Researcher: A tyrosine on one strand of our target, a cupin domain-containing protein from Lentzea, offers a binder both its ring and its backbone. The starting design is a 63-residue minibinder.

Target: MRGDVVVSPTGEEIVLVDVGQRVLYDDPVIRVWEVQLEPGETHPWHLHHNPYVVLSIDGSEGRMDWLDGREPRFISEHRGGSVYRPVSPVHRLTNIGTSFYRNRLVELKDLGEHLPEPLDVRADDVSVRTVFDTTLDLEGPHVLAALDVEDVRLHPGGSFEFDGEWFVVELAYLFR

Starting binder: MEPYLKHNVSYDDANMRYHARLRLYKGGEVYSVEASAPSSSVSSSELIELLKDELRERGLLPR

Co-folded model of the target and the binder:
């Protein structure tokens, strides 16, 4: 968590930051962050207490470093891409590409901070689609996140009119 | 009802692999394809495109 102190393998004390840079939405079920990195910029060491979904709006090349010294992960993200991730060890993310990196990071509170231990779900319990200028009648809770404007919410289900391009994230674990 | 797709992509940090599933909702049926691949060889978006190609080979998506 932000403000927690961890010790690196070389004995350095490291103060963790938040998993994102700015909170866009927060309720009992989810917390959604903005993450933005210019080329060469690093989001410092942080720890995910919740499983999460990354919804990519502006893609770039990334390097993820691990505090425990394991091999870096290299990522390539594209607009409209998404990845579900369980909780993982302390890491940091550097934009090693030449383009601006931007995502929405969706924390799933009922799979993490509301439990004694985090629960990893099956891949099909968190499903993603993108939609454009349409109306849908959604079954069950969905995270709705616009790509081109700052508009994010948890929708409990029912009709919603999408103006522009949106991520539609089904949280099926909430009604199983 | 018009066909649509849902996808699930997860990342296995310990093995540095993507796991992906693509579901096609068409004609009242659900068709599912899935794959896993090292993150060093594909992006998450590329893995989803490979799964779409599998549905195309089965005649379920237009070419």
């Amino acid at each position: 968590m932000r403000g927690d102190v961890v010790v690196s393998p070389t004995g350095e004390e490291i103060v963790l930051v938040d998993v994102g840079q700015r909170v866009l939405y927060d309720d009992p079920v989810i917390r959604v962050w903005e993450v933005q990195l210019e080329p060469g910029e690093t989001h410092p060491w942080h720890l995910h207490h919740n499983p999460y979904v990354v919804l990519s709006i502006d893609g770039s090349e990334g390097r993820m470093d691990w505090l425990d010294g394991r091999e870096p992960r290299f990522i390539s993200e594209h607009r409209g891409g998404s990845v579900y991730r369980p909780v993982s060890p302390v890491h940091r993310l550097t934009n090693i590409g030449t383009s601006f990196y931007r995502n929405r990071l969706v924390e799933l509170k009922d799979l993490g901070e509301h439990l004694p231990e985090p629960l990893d779900v099956r891949a099909d319990d968190v499903s993603v689609r993108t939609v454009f200028d349409t109306t849908l009648d959604l079954e069950g809770p969905h995270v709705l996140a616009a790509l081109d404007v700052e508009d994010v919410r948890l929708h409990p289900g029912g009709s919603f009119e999408f103006d522009g391009e949106w991520f539609v994230v089904e949280l099926a674990y909430l009604f199983r | 009802m018009e066909p649509y797709l849902k996808h699930n992509v997860s990342y296995d940090d310990a093995n540095m692999r993507y796991h992906a599933r693509l579901r096609l909702y068409k004609g009242g049926e659900v068709y599912s394809v899935e794959a896993s691949a090292p993150s060093s060889s594909v992006s998450s978006s590329e893995l989803i495109e490979l799964l779409k190609d599998e549905l195309r080979e089965r005649g379920l998506l237009p070419r």

How do they meet?

Modeller: All structures and binding effects here are computed, not measured. The binder's first strand forms backbone hydrogen bonds with that tyrosine, target Y84, and with target V128. Its second strand reaches target R73 and D124. Each variant carries replacements in the binder and is compared with the reference, the best design so far.

Researcher: What does S39->R do in a binder loop?

Modeller: It is predicted to be strongly deleterious. Binder S39 only grazes target F74, yet with arginine there is no reliable binding arrangement. A long cation may be unwelcome near target R73, but the old contact explains little.

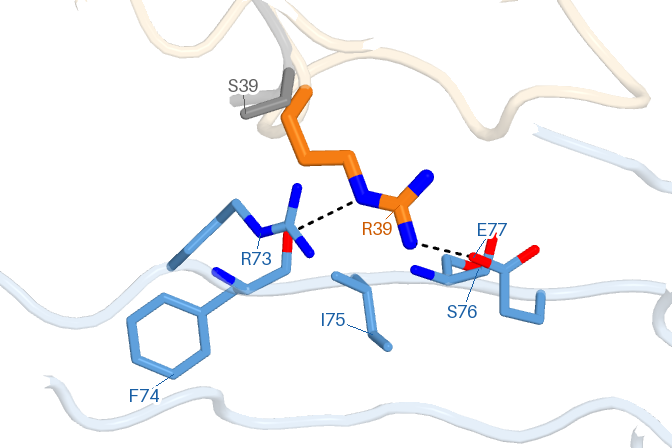
Binder S39->R near target R73, F74 and S76, with the old side chain gray, the new one orange and target residues blue. These views use one predicted model apiece and draw its polar contacts as dashes; the text follows the consensus of the predictions, so the two can differ.

Researcher: And Y4->H, S10->A, Y18->E and R23->F together, across both strands?

Modeller: That variant underperforms badly in silico and cannot be placed with confidence. In the reference, binder Y4 rests against target R129, S10 against target Y84, Y18 hydrogen-bonds to target R73, and R23 forms a salt bridge with target D124. All are altered at once, so none can be singled out.

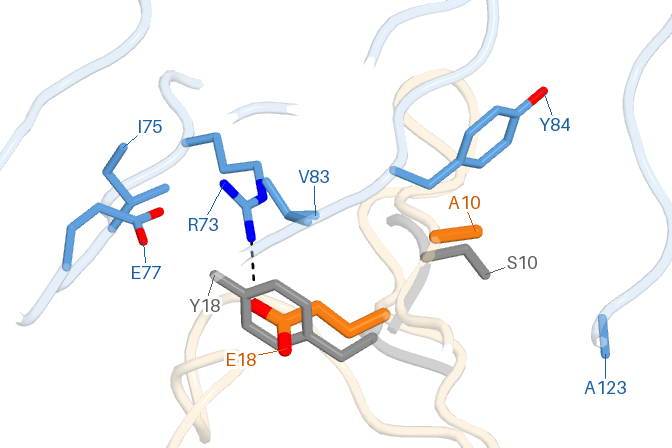
Binder Y18->E and S10->A, with target R73, V83 and Y84.

Researcher: How about H7->I in the first strand?

Modeller: The prediction is severe damage. Binder H7 hydrogen-bonds to target S82, lies against target V128 and pairs with its backbone. With isoleucine, the docking becomes uncertain. Its branched, nonpolar side chain may fit poorly beside these polar groups.

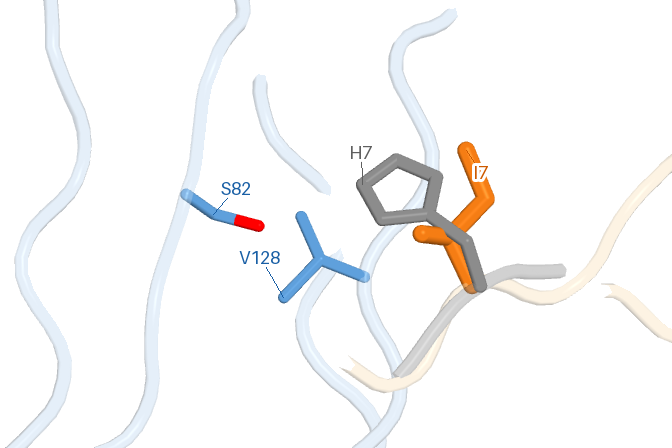
Binder H7->I beside target S82 and V128.

Researcher: What happens with N8->H, Y11->F, R23->K and S44->Q?

Modeller: The set is predicted to be neutral, so the reference stays. Binder H8 keeps the hydrogen bonds to the backbone of target A123 and V126, while exchanging contact with target S127 for Y84. Binder F11 still lies against target R73 and R85, K23 retains the salt bridge to target D124, and Q44 remains peripheral. Preserving the ring, the charge and the hydrogen-bond donor probably explains the tolerance.

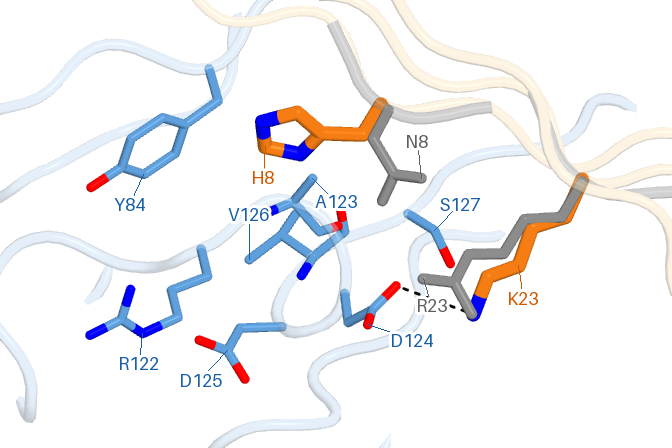
Binder N8->H and R23->K, with target Y84, A123, D124 and V126.

Researcher: What about Y4->R, early in the first strand?

Modeller: It underperforms by a wide margin in silico. Binder Y4 lays its ring against target R129, whereas the variant has no dependable placement. Arginine removes that aromatic surface and probably brings like charges together.

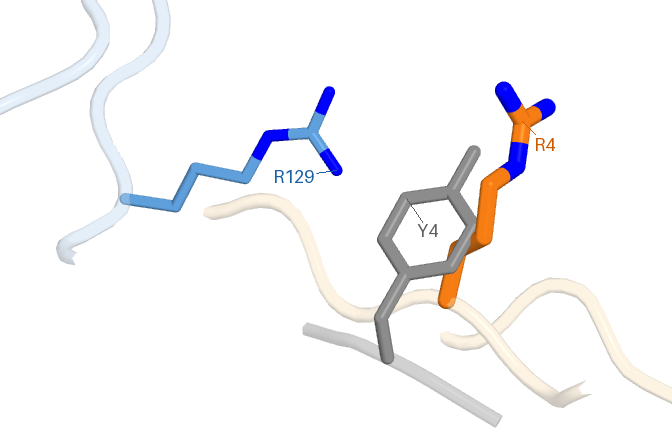
Binder Y4->R beside target R129.

Researcher: And V9->K, further along?

Modeller: This is predicted to be highly damaging. Binder V9 sits against target V83 and pairs with the backbone of target Y84. Lysine yields no convincing complex, plausibly because it puts a charge into a nonpolar contact in the middle of the paired strand.

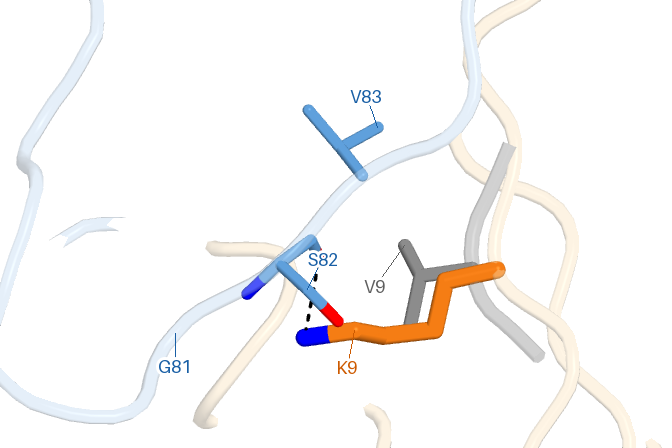
Binder V9->K with target G81, S82 and V83.

Researcher: How does Y18->D fare in the second strand?

Modeller: It is predicted to be strongly deleterious. The tyrosine's hydrogen bond to target R73 becomes a salt bridge, and binder S39 gains contact with that arginine. However, binder D13 switches its salt bridge from target R85 to R70, and binder N8 loses target S127. Charge pairing apparently cannot make up for the tyrosine's bulk and reach.

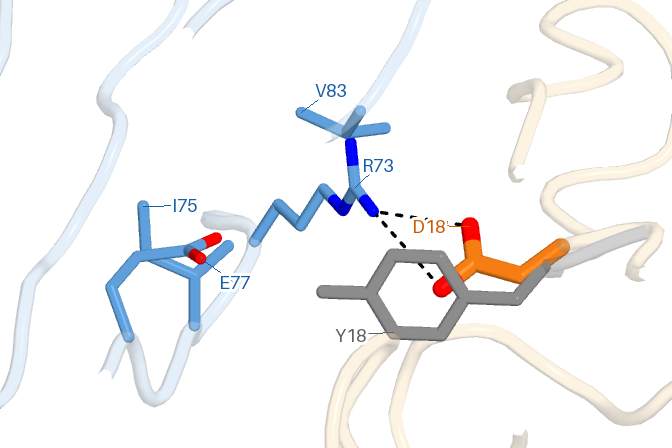
Binder Y18->D among target R73, I75, E77 and V83.

Researcher: Suppose S10->I, Y11->R, D13->N and S45->T are combined.

Modeller: The combination greatly underperforms in silico, and its binding geometry is unresolved. Binder R11 would put a positive charge where a ring meets target R73 and R85, while N13 removes the charge that pairs with target R85. Either could hurt, but their effects cannot be separated from those of the serine replacements.

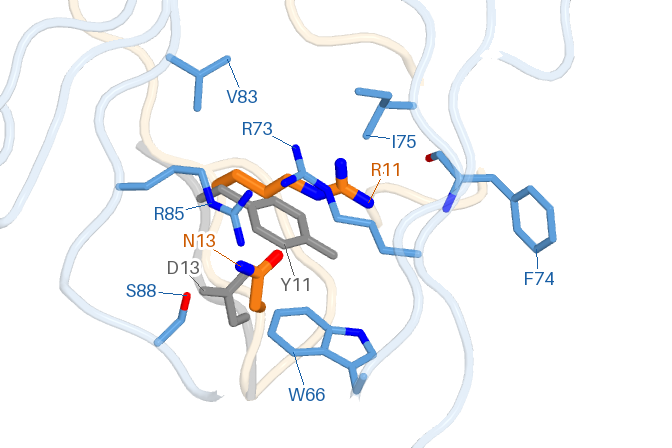
Binder Y11->R and D13->N, overlaid on the reference pose, with target W66, R73 and R85.

Researcher: What does S10->M do alone?

Modeller: It is predicted to be tolerated, with no clear gain, and is not carried forward. Methionine lies against target Y84 as serine does, so there seems to be room for a longer side chain. Binder N8 loses its contacts with target S127, which suggests that those are dispensable.

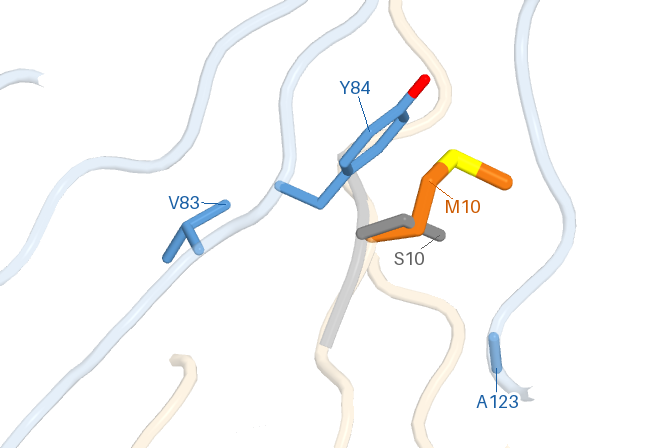
Binder S10->M with target V83, Y84 and A123.

Researcher: And its neighbour, Y11->G?

Modeller: Heavy damage is predicted, with no trustworthy pose. Binder Y11 contacts target R73 and R85 and pairs with the backbone of target Y84. Glycine could still make backbone hydrogen bonds, but it removes the ring and probably loosens the strand.

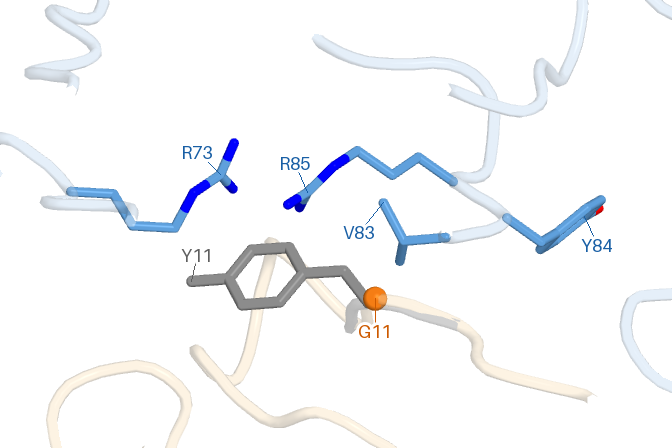
Binder Y11->G with target R73, Y84 and R85.

Researcher: What comes of N8->D?

Modeller: It underperforms sharply in silico. Binder N8 hydrogen-bonds to target S127 and the backbone of A123 and V126, while aspartate only skims them. Binder R23 also loses its salt bridge to target D124. Asparagine and histidine can donate hydrogen bonds to backbone carbonyls, whereas aspartate cannot, and target D124 may repel it.

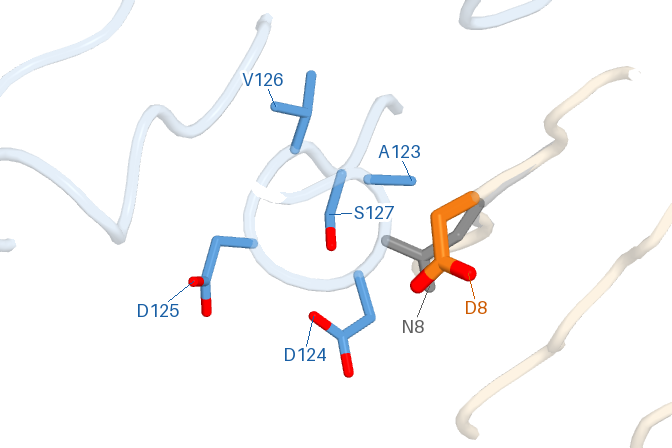
Binder N8->D with target A123, D124, V126 and S127.

Researcher: How about S45->H in the binder's helix?

Modeller: It is predicted to be strongly beneficial, and this variant becomes the reference. Serine hardly reaches target H78, but histidine settles against it. The larger ring probably gives the helix a foothold away from the paired strand. The gain comes even though binder R23 loses its salt bridge to target D124.

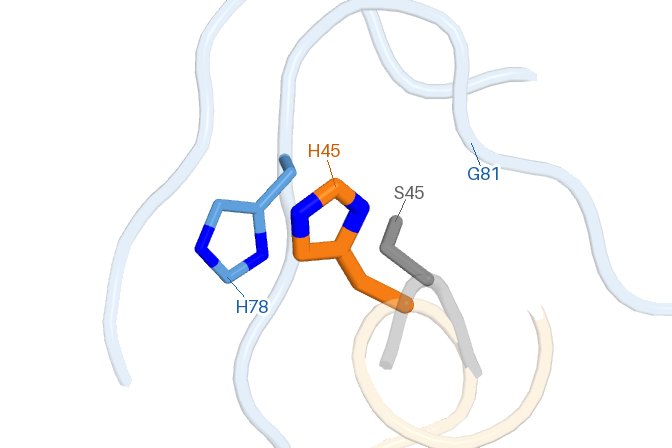
Binder S45->H with target H78 and G81.

Researcher: On that background, what do L5->F, H7->L, N8->F and R21->H do?

Modeller: Together they are predicted to be very deleterious, leaving the binder without a credible placement. Binder F8 cannot reproduce asparagine's hydrogen bonds to target A123 and V126, and H21 is unlikely to keep arginine's salt bridge with target D124. The replacements at binder 5 and 7, beside target V128, may also contribute.

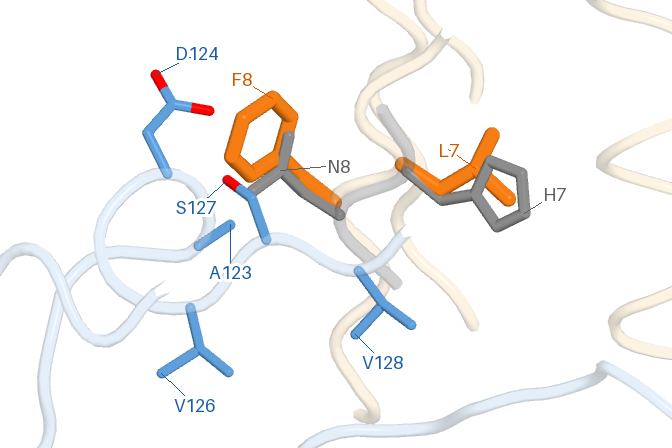
Binder N8->F and H7->L, overlaid on the reference pose, with target A123, V126 and V128.

Researcher: And Y18->E by itself?

Modeller: It falls far short of the reference in silico. Here binder Y18 both hydrogen-bonds to target R73 and leans on target V83. Glutamate makes a salt bridge with the arginine but gives up the valine, and binder N8 loses its bond to target A123. As with aspartate, an acid seems a poor substitute for the ring.

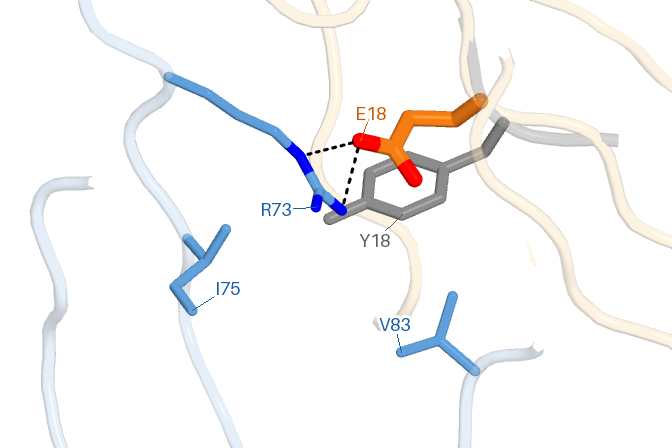
Binder Y18->E with target R73, I75 and V83.

Researcher: What about Y4->D, V9->H, Y11->W and Y18->F?

Modeller: That set is predicted to be severely damaging, and no well-defined complex emerges. Binder D4 removes the ring beside target R129, H9 brings polarity to target V83, W11 enlarges the ring near target R85, and F18 lacks the hydroxyl for bonding to target R73. The individual costs remain unknown.

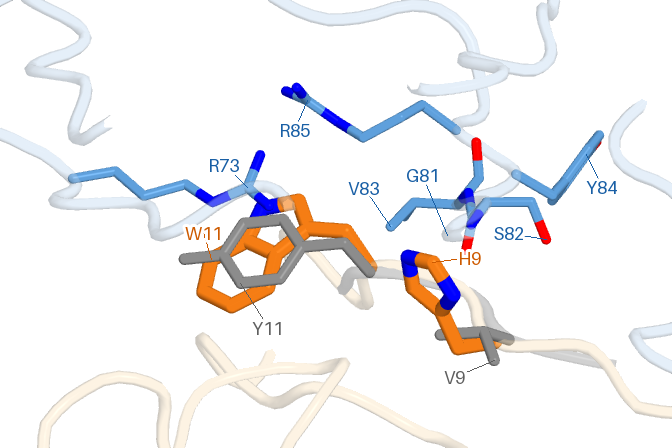
Binder Y11->W and V9->H, overlaid on the reference pose, with target R73, V83, Y84 and R85.

Researcher: How do L5->I, H7->S, M16->E and H19->Y fare?

Modeller: This variant outperforms the reference in silico and takes its place, keeping H45. Binder S7 retains the backbone pairing with target V128 and adds a side-chain hydrogen bond to that backbone. Binder I5 remains marginal, and E16 and Y19 have no lasting target contact. Nearby, partners swap: binder Y11 leaves target R85 and gains a hydrogen bond to target R73, binder D13 moves its salt bridge the same way, and binder Y18 moves its hydrogen bond in the opposite direction. The serine's bond may help, but no replacement is isolated.

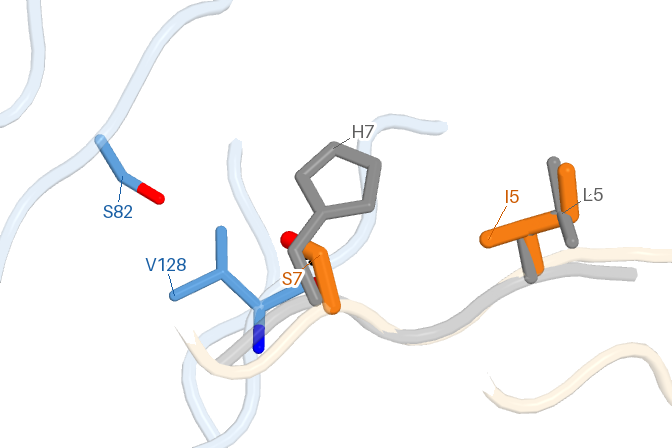
Binder H7->S and L5->I with target S82 and V128.

Researcher: And Y11->K, Y18->R, S43->K and H45->S?

Modeller: They are predicted to be highly deleterious as a group, with no reliable docking. Binder K11 and R18 put cations where tyrosines meet target R73 and R85, and K43 adds another near target S76. Binder S45 takes away the ring that meets target H78. Repulsion and lost packing are both plausible causes.

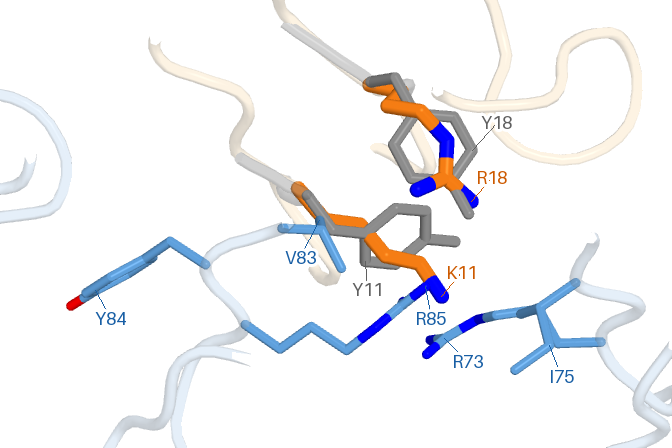
Binder Y11->K and Y18->R, overlaid on the reference pose, with target R73, V83 and R85.

Researcher: Which design is best overall?

Modeller: The one carrying L5->I, H7->S, M16->E, H19->Y and S45->H. It far outperforms the start in silico, and its interface is predicted with confidence.

Its sequence: MEPYIKSNVSYDDANERYYARLRLYKGGEVYSVEASAPSSSVSSHELIELLKDELRERGLLPR

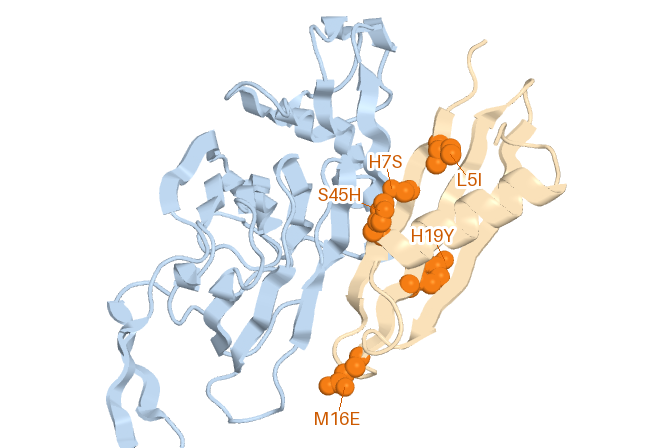
The whole final complex, with the target pale blue, the binder pale orange and side chains that differ from the start as orange spheres.

Researcher: So what does this target want from a binder?

Modeller: The predictions favor a strand paired with the backbone of target Y84 and V128. Along it, they favor an aromatic ring at binder 4 against target R129, a hydrogen-bond donor at binder 8 for the backbone of target A123 and V126, and a compact nonpolar residue at binder 9 against target V83. Binder 7 appears to suit a polar residue such as serine or histidine, while binder 10 accepts serine or methionine.

Around target R73 and R85, they favor tyrosine or phenylalanine at binder 11 and tyrosine at binder 18, with binder D13 supplying negative charge from a loop. Binder R21 keeps a salt bridge to target D124, and histidine at binder 45 against target H78 gives the clearest predicted gain from a single replacement.

The predictions argue against positive charge at binder 4, 9 and 39, and probably at 11 and 18. They also disfavor isoleucine at 7, glycine at 11 and acids at 8 or 18, even where the acid gains a salt bridge.